# Side-chain changes in a minibinder against a DUF4259 protein

A phenylalanine stands out in this largely helical site, among a few other nonpolar side chains and many acidic ones. It belongs to the target, a DUF4259 domain-containing protein from Aquabacterium sp. A7-Y, which a 63-residue minibinder meets with two helices.

Target sequence: MLQPSEDLEMGCWAIDSFGNDDAADWIAELTEQDDWTPVDQALTTVVETIEYVEAPEAAEGLAAAEVVAAALGRPGPAATANPALVKWLDRTQPRPSRQQVETAAKAVARVLAEDSELRELWAETSDFDAWRTDVEGLLARLNV

Starting binder: SMSLEEQAIILRAELKRFLRLMDSGEFSGADRERMKAVMAELKYVYRQKKRERERAGARGRAQ

Structure prediction before any mutation:
């Protein structure tokens, strides 16, 4: 997770343009209403994409998976630092089903796998291991 | 005329080239501006692809 500022390293800001912008927009839309459906939709889009997952859908899928982890009481730093999402979780009190948690884990695994644009772009940078470790941490928070 | 998918493939490859160049330390101000243009074009292409999927989804639901 990186801030869009002058402190941002050159390689990270390029990838953040596809990851963070899409995730931020998606979270803003989610928190303007009380329905869980956007979470399920973002996760399903990733899971059902067999051949090649494009970066915007991957970014939304990871954001949706973070929401699931947060709803399970295992939020990551980005979710904890997002006031609108914190308020939304407090307001809606979501209880993800076992199936929803499994779908989130599958989506995260799909983003980490071959034929994933987000993975491919990060792999071109010196931050790949850090990104992969963060996403693997999200996967672990969903599987426990 | 190239399809949106073909445009995305070309732009993605160009973005990867700029990322490799940036890692090598030979990244000029002109390179930075060109990379920004490539990213803007790729975002536009992804926006158009999303619109096409939404239209295709609407036709699928009608069946």
């Amino acid at each position: 997770m990186l801030q869009p500022s002058e402190d941002l390293e050159m390689g990270c800001w390029a990838i953040d343009s596809f990851g963070n912008d899409d995730a931020a927009d998606w979270i803003a839309e989610l928190t303007e209403q009380d329905d869980w459906t956007p979470v399920d939709q973002a996760l399903t889009t990733v899971v059902e994409t067999i051949e090649y997952v494009e970066a915007p859908e991957a970014a939304e899928g990871l954001a949706a998976a973070e929401v699931v982890a947060a709803a399970l009481g295992r939020p990551g730093p980005a979710a904890t630092a997002n006031p609108a999402l914190v308020k939304w979780l407090d307001r809606t009190q979501p209880r993800p089903s076992r199936q929803q948690v499994e779908t989130a884990a599958k989506a995260v695994a799909r983003v980490l796998a071959e034929d994933s644009e987000l993975r491919e772009l990060w792999a071109e940078t010196s931050d790949f291991d850090a990104w992969r470790t963060d996403v693997e941490g999200l996967l672990a928070r969903l599987n426990v | 005329s190239m399809s949106l998918e073909e445009q995305a493939i070309i732009l993605r490859a160009e973005l990867k080239r700029f990322l490799r160049l940036m890692d090598s330390g030979e990244f000029s101000g002109a390179d930075r501006e060109r990379m920004k243009a490539v990213m803007a074009e790729l975002k536009y292409v992804y926006r158009q692809k999303k619109r096409e999927r939404e239209r295709a989804g609407a036709r699928g639901r009608a069946q």

Every structure and binding effect here is computed, and none is measured. Each mutant is made from and compared with the incumbent, the best design so far.

## R59→S

Binder R59 sits in a loop without steady target contact. Judge the serine mutant: does predicted binding drop?

Prediction: Yes, sharply. No reliable bound arrangement emerges, a result the contacts do not explain. The starting design remains the incumbent.

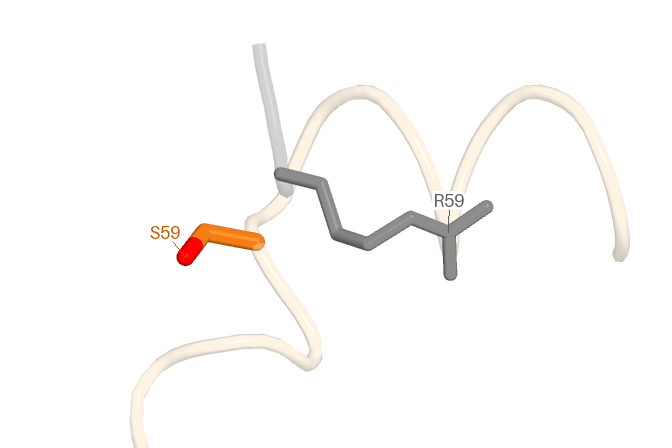
R59→S on the incumbent's pose, with the old side chain gray and the new orange; target residues, blue in other close-ups, are too distant to appear. Here and below, any dashes link polar atoms that lie close in one sampled model; the text goes by what most predictions agree on, which may be fewer bonds.

## L15→Y/L42→M/K43→E

Binder L15, on helix 1, touches target F18 and L121. On helix 2, binder L42 and K43 also meet F18, and K43 hydrogen-bonds to target S17 and pairs with target D21. Are these changes tolerated without loss of modelled affinity?

Prediction: No, much is lost, and the binder's placement becomes uncertain. Glutamate may repel target D21, though no change is isolated.

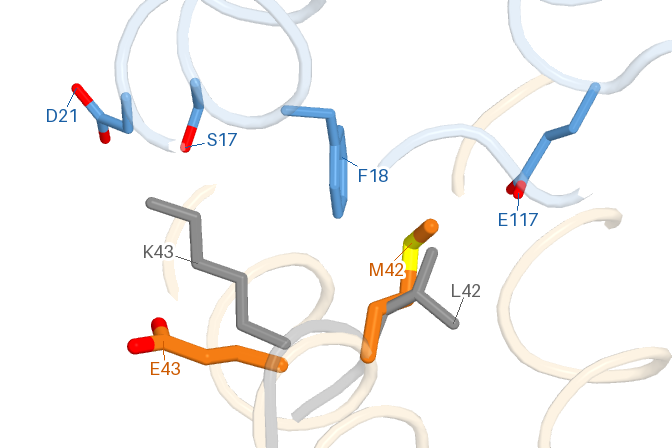
K43→E/L42→M overlaid near target S17, F18, D21 and E117.

## F27→L

Binder F27 is a loop residue with no lasting target contact. A quick check on leucine: expected gain, loss, or wash?

Prediction: A large loss. The mutant finds no convincing fit, for reasons the contacts leave open.

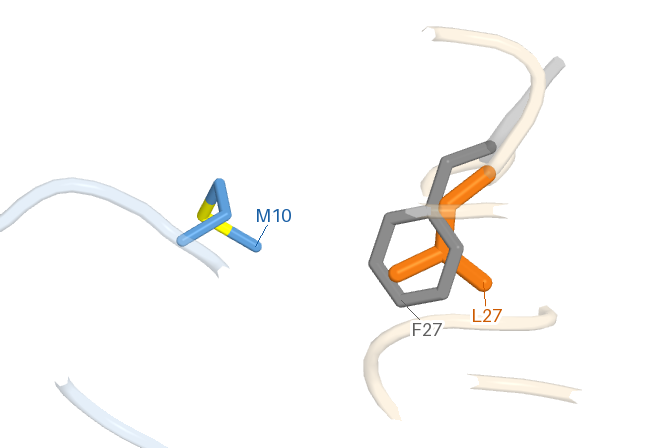
F27→L overlaid near target M10.

## L15→N/L42→A/K43→P

Binder L15, L42 and K43 converge on target F18 from both helices. How does this mutant compare with the incumbent in computed affinity?

Prediction: It falls far short and cannot be placed reliably. Asparagine and alanine probably cover the ring poorly, and proline may distort helix 2.

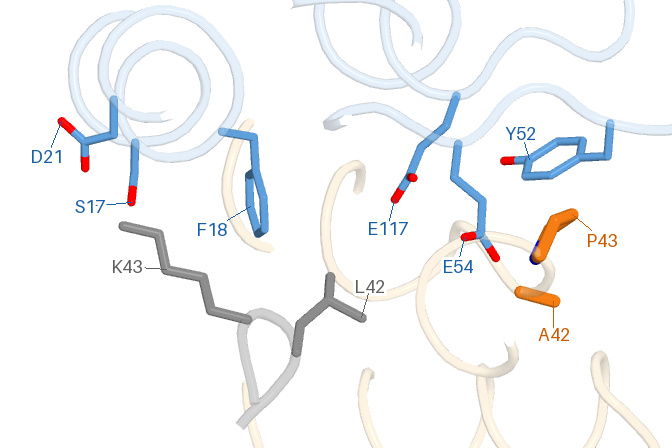
K43→P/L42→A overlaid near target residues including S17, F18 and D21.

## K43→R

Binder K43 engages target S17, F18 and D21, and arginine keeps its positive charge. Does this leave predicted binding unchanged?

Prediction: No, it goes down steeply, leaving the complex ill defined. Charge alone seems insufficient; arginine's broad, flat tip may not fit where lysine's compact amine does.

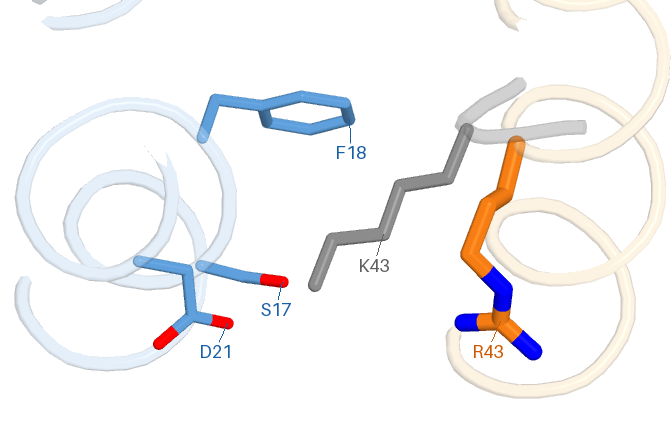
K43→R overlaid near target S17, F18 and D21.

## L42→S

Binder L42 rests against target F18. Judge the smaller, polar serine: does modelled binding drop?

Prediction: Yes, it drops. Serine still touches F18. Elsewhere, binder K50 gains a salt bridge to target E60, while binder R32 leaves target M10. A hydroxyl is probably a poorer partner for the aromatic ring than leucine's hydrocarbon.

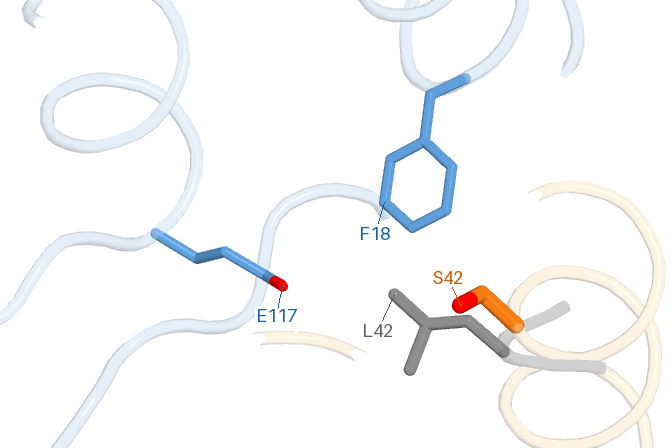
L42→S with target F18 and E117.

## M22→Q/K43→Q

Binder M22, on helix 1, lies against target M10 and G11, while binder K43 pairs with target D21. Are two glutamines tolerated without loss of predicted affinity?

Prediction: No, the loss is large, with no dependable docking. A more polar contact at M10 and the missing charge opposite D21 could each contribute.

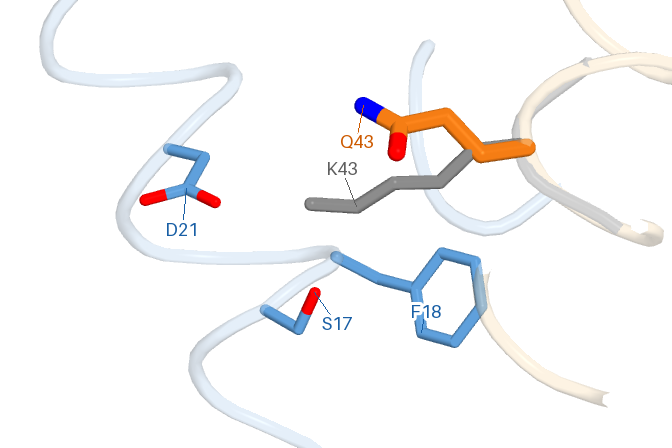
K43→Q overlaid near target S17, F18 and D21.

## R32→K

Binder R32, on helix 2, leans on target M10. Is lysine a computed gain, loss, or wash?

Prediction: A heavy loss, and the binding geometry is unresolved. Since the charge is retained, arginine's reach or flat surface may be what matters.

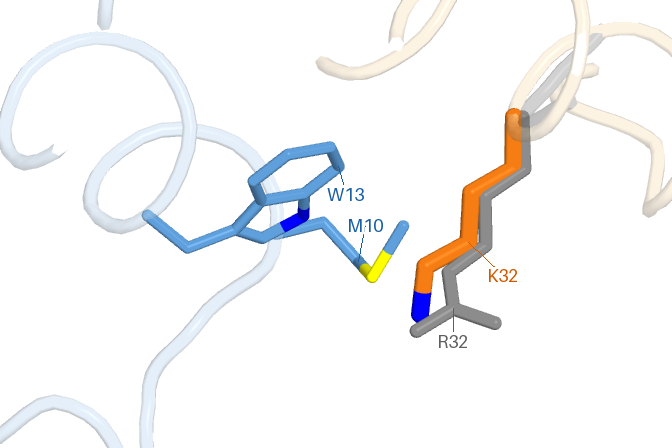
R32→K overlaid near target M10 and W13.

## R12→N/D23→L/K43→L

On helix 1, binder R12 hydrogen-bonds to target Y52 and bridges target E54 and E117, while binder D23 bonds to the backbone of target S126. Binder K43 pairs with target D21. How does the mutant's expected affinity compare with the incumbent's?

Prediction: It falls far below, without a trustworthy pose. Giving up several polar links together is a plausible cause.

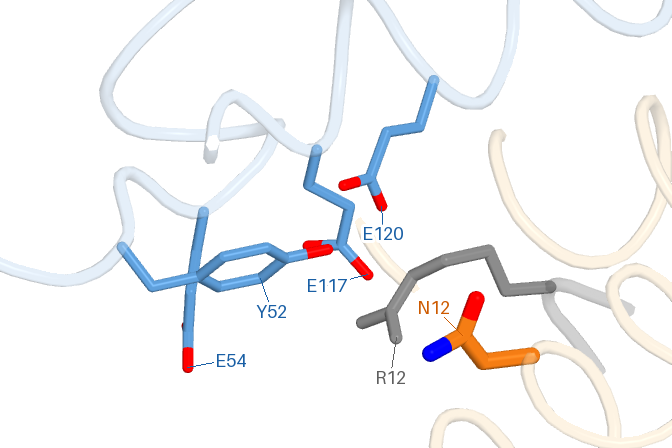
R12→N with target Y52, E54, E117 and E120.

## R12→L/K16→E

Binder R12 pairs with target E54 and E117. One turn along, binder K16 pairs with target E120 and touches target L121 and E124. Is predicted binding unchanged?

Prediction: No, it plunges, and no clear complex forms. Replacing two positive charges with a neutral and a negative one likely suits this acidic surface badly.

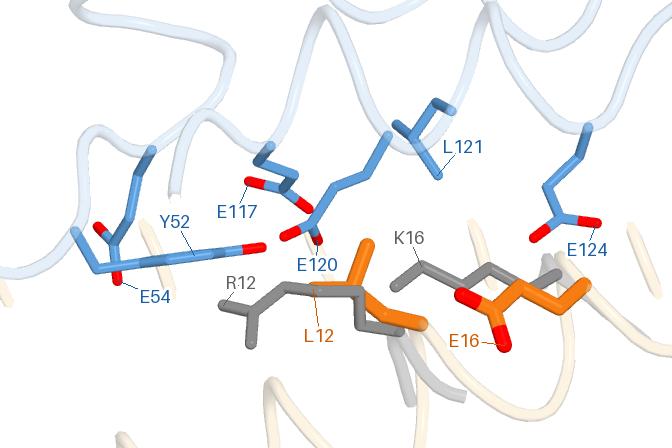
R12→L/K16→E overlaid near target residues including E54, E117 and E120.

## K36→D

Binder K36, on helix 2, has no steady target partner. Judge this charge reversal: does computed binding drop?

Prediction: No, it climbs, and this mutant becomes the incumbent. Aspartate has no steady partner either, so direct contacts do not account for the gain.

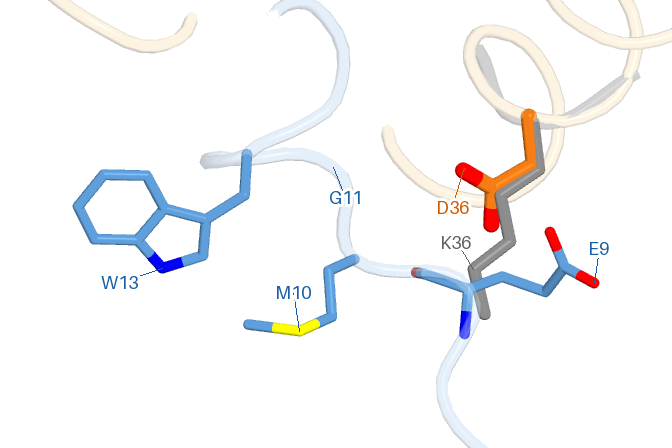
K36→D with target E9, M10, G11 and W13.

## D23→G/Y46→A/R53→A

Binder D23 now touches target T125 and S126. On helix 2, binder Y46 nestles among target F18, E54, P56 and E117, and binder R53 pairs with target E57. Is trimming all three tolerated without loss of modelled affinity?

Prediction: No, the cost is severe and the placement doubtful. Lost packing and lost polar bonds may share the blame.

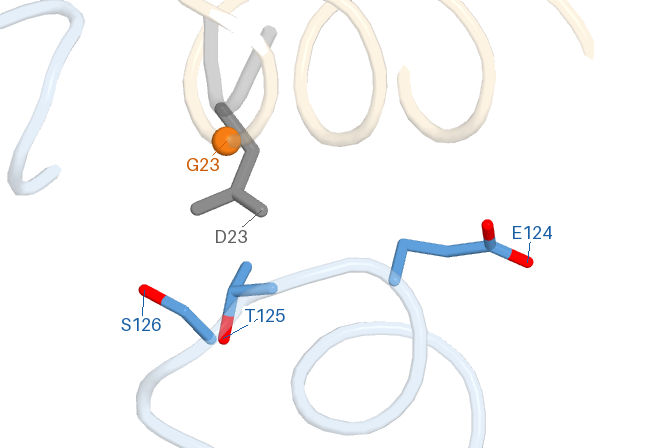
D23→G overlaid near target E124, T125 and S126.

## Y46→N

Binder Y46 lies against target F18, E54 and P56 and hydrogen-bonds to target E117. Is asparagine a predicted gain, loss, or wash?

Prediction: A large loss, with no settled binding mode. Asparagine can form hydrogen bonds but probably lacks the reach and surface to replace tyrosine.

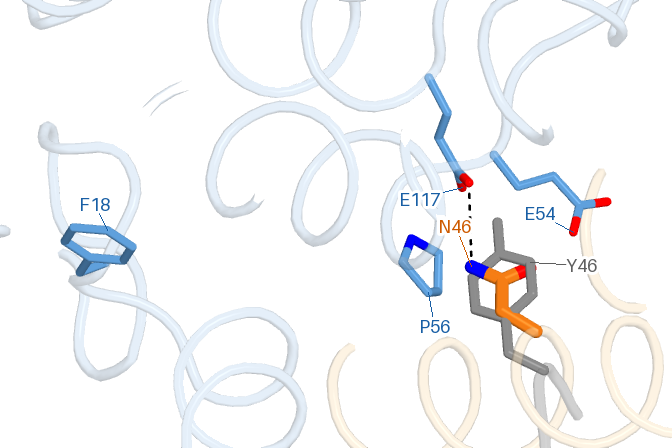
Y46→N with target F18, E54, P56 and E117.

## K16→V/R53→I

Binder K16 and R53 form salt bridges with target E120 and E57, respectively. How does this mutant compare in computed affinity?

Prediction: It trails the incumbent badly and has no credible fit. Neither replacement can form a salt bridge, and both branch near the backbone, which may also weaken the helices.

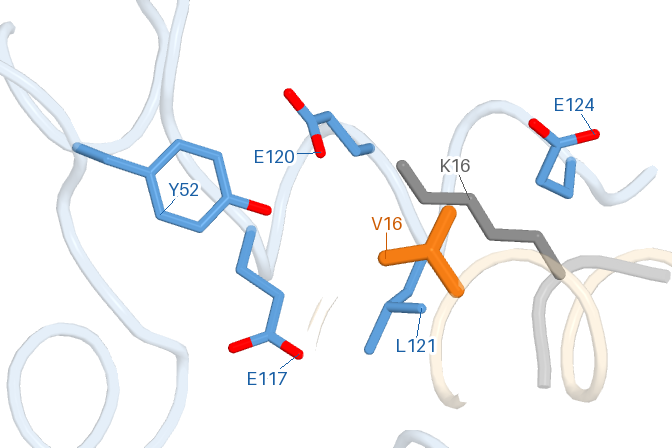
K16→V overlaid near target residues including E120, L121 and E124.

## M35→H/K43→H

Binder M35, on helix 2, only grazes target A14, while binder K43 meets target F18 and D21. Do two histidines leave expected binding unchanged?

Prediction: No, it falls greatly, and the orientation is uncertain. Short, mostly neutral histidine may be unable to pair with D21, though the change at 35 could also matter.

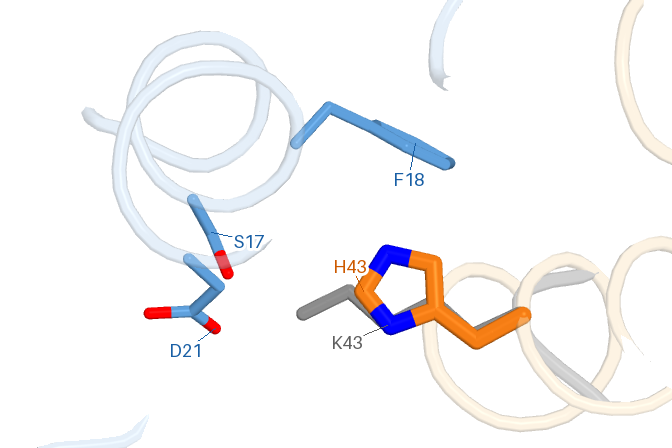
K43→H overlaid near target S17, F18 and D21.

## F27→L/R47→K/R59→S

Binder F27 and R59 lie in loops and R47 on helix 2, all without persistent target contacts. Judge the combination: does predicted binding drop?

Prediction: No, it rises, and all three changes join K36→D in the incumbent. None makes a steady contact, and binder L19 loses its packing against target E124, so the contacts offer no explanation. Both loop changes fare badly alone in the starting design, suggesting that their effects depend on the surrounding sequence.

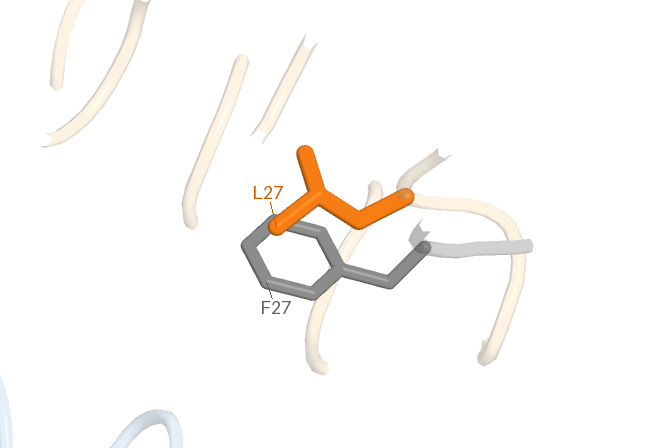
F27→L, with no target residue near enough to draw.

## A13→E/D36→M

Neither binder A13, on helix 1, nor binder D36, on helix 2, touches the target consistently. Are these changes tolerated without loss of modelled affinity?

Prediction: Yes, it even improves, and both are kept. Binder E13 has no steady partner, and binder M36 just brushes target M10. Binder R12 regains its salt bridge to target E117, binder L15 its packing against target F18, and binder K43 its hydrogen bond to target S17. The benefit may therefore be indirect, and neither change can be credited alone.

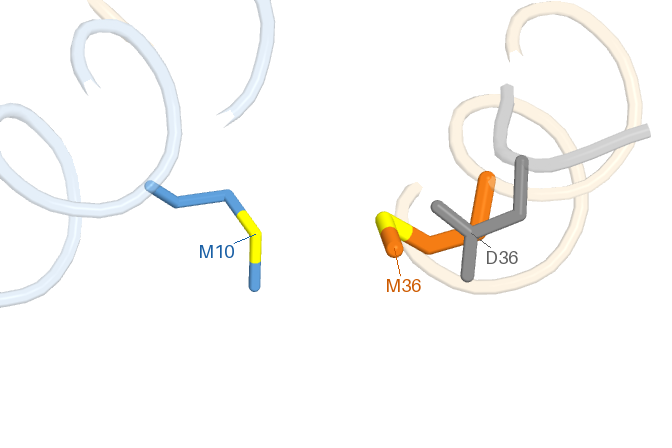
D36→M with target M10.

## The resulting design

The best design overall carries A13→E/F27→L/K36→M/R47→K/R59→S. It is predicted to bind far better than the start, with a confidently modelled interface.

Final binder: SMSLEEQAIILREELKRFLRLMDSGELSGADRERMMAVMAELKYVYKQKKRERERAGASGRAQ

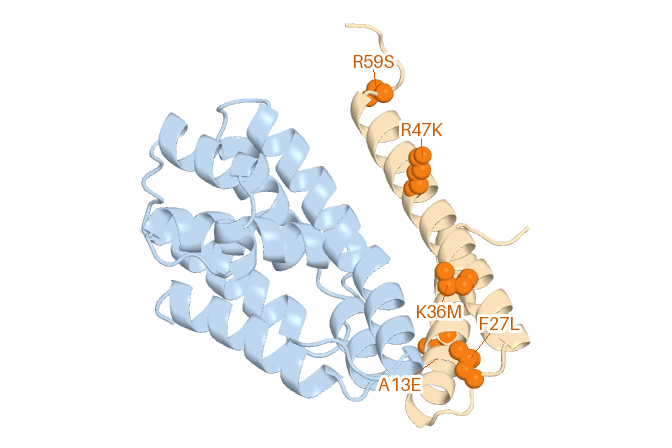
The final complex, with the target pale blue, the binder pale orange and side chains differing from the start as orange spheres.

## What this target wants

The predictions favor nonpolar cover for target F18, supplied by binder L15, M39, L42 and Y46, with binder L19 and M22 extending the packing. They also favor positive binder side chains opposite target acids: R12 with E54 and E117, K16 with E120, R20 with E124, R32 with D7, K43 with D21, K49 with E54, and R53 with E57. Binder D23 adds hydrogen bonds to target S126.

Single changes support arginine at binder position 32, leucine at 42, lysine at 43 and tyrosine at 46; the other preferences rest on combined changes or modelled contacts. The predictions argue against shrinking the side chains around target F18, removing or reversing paired charges, and treating lysine and arginine as interchangeable at the interface. Every predicted gain keeps the contacting residues and alters positions without a steady target partner, although such positions are not automatically safe to change.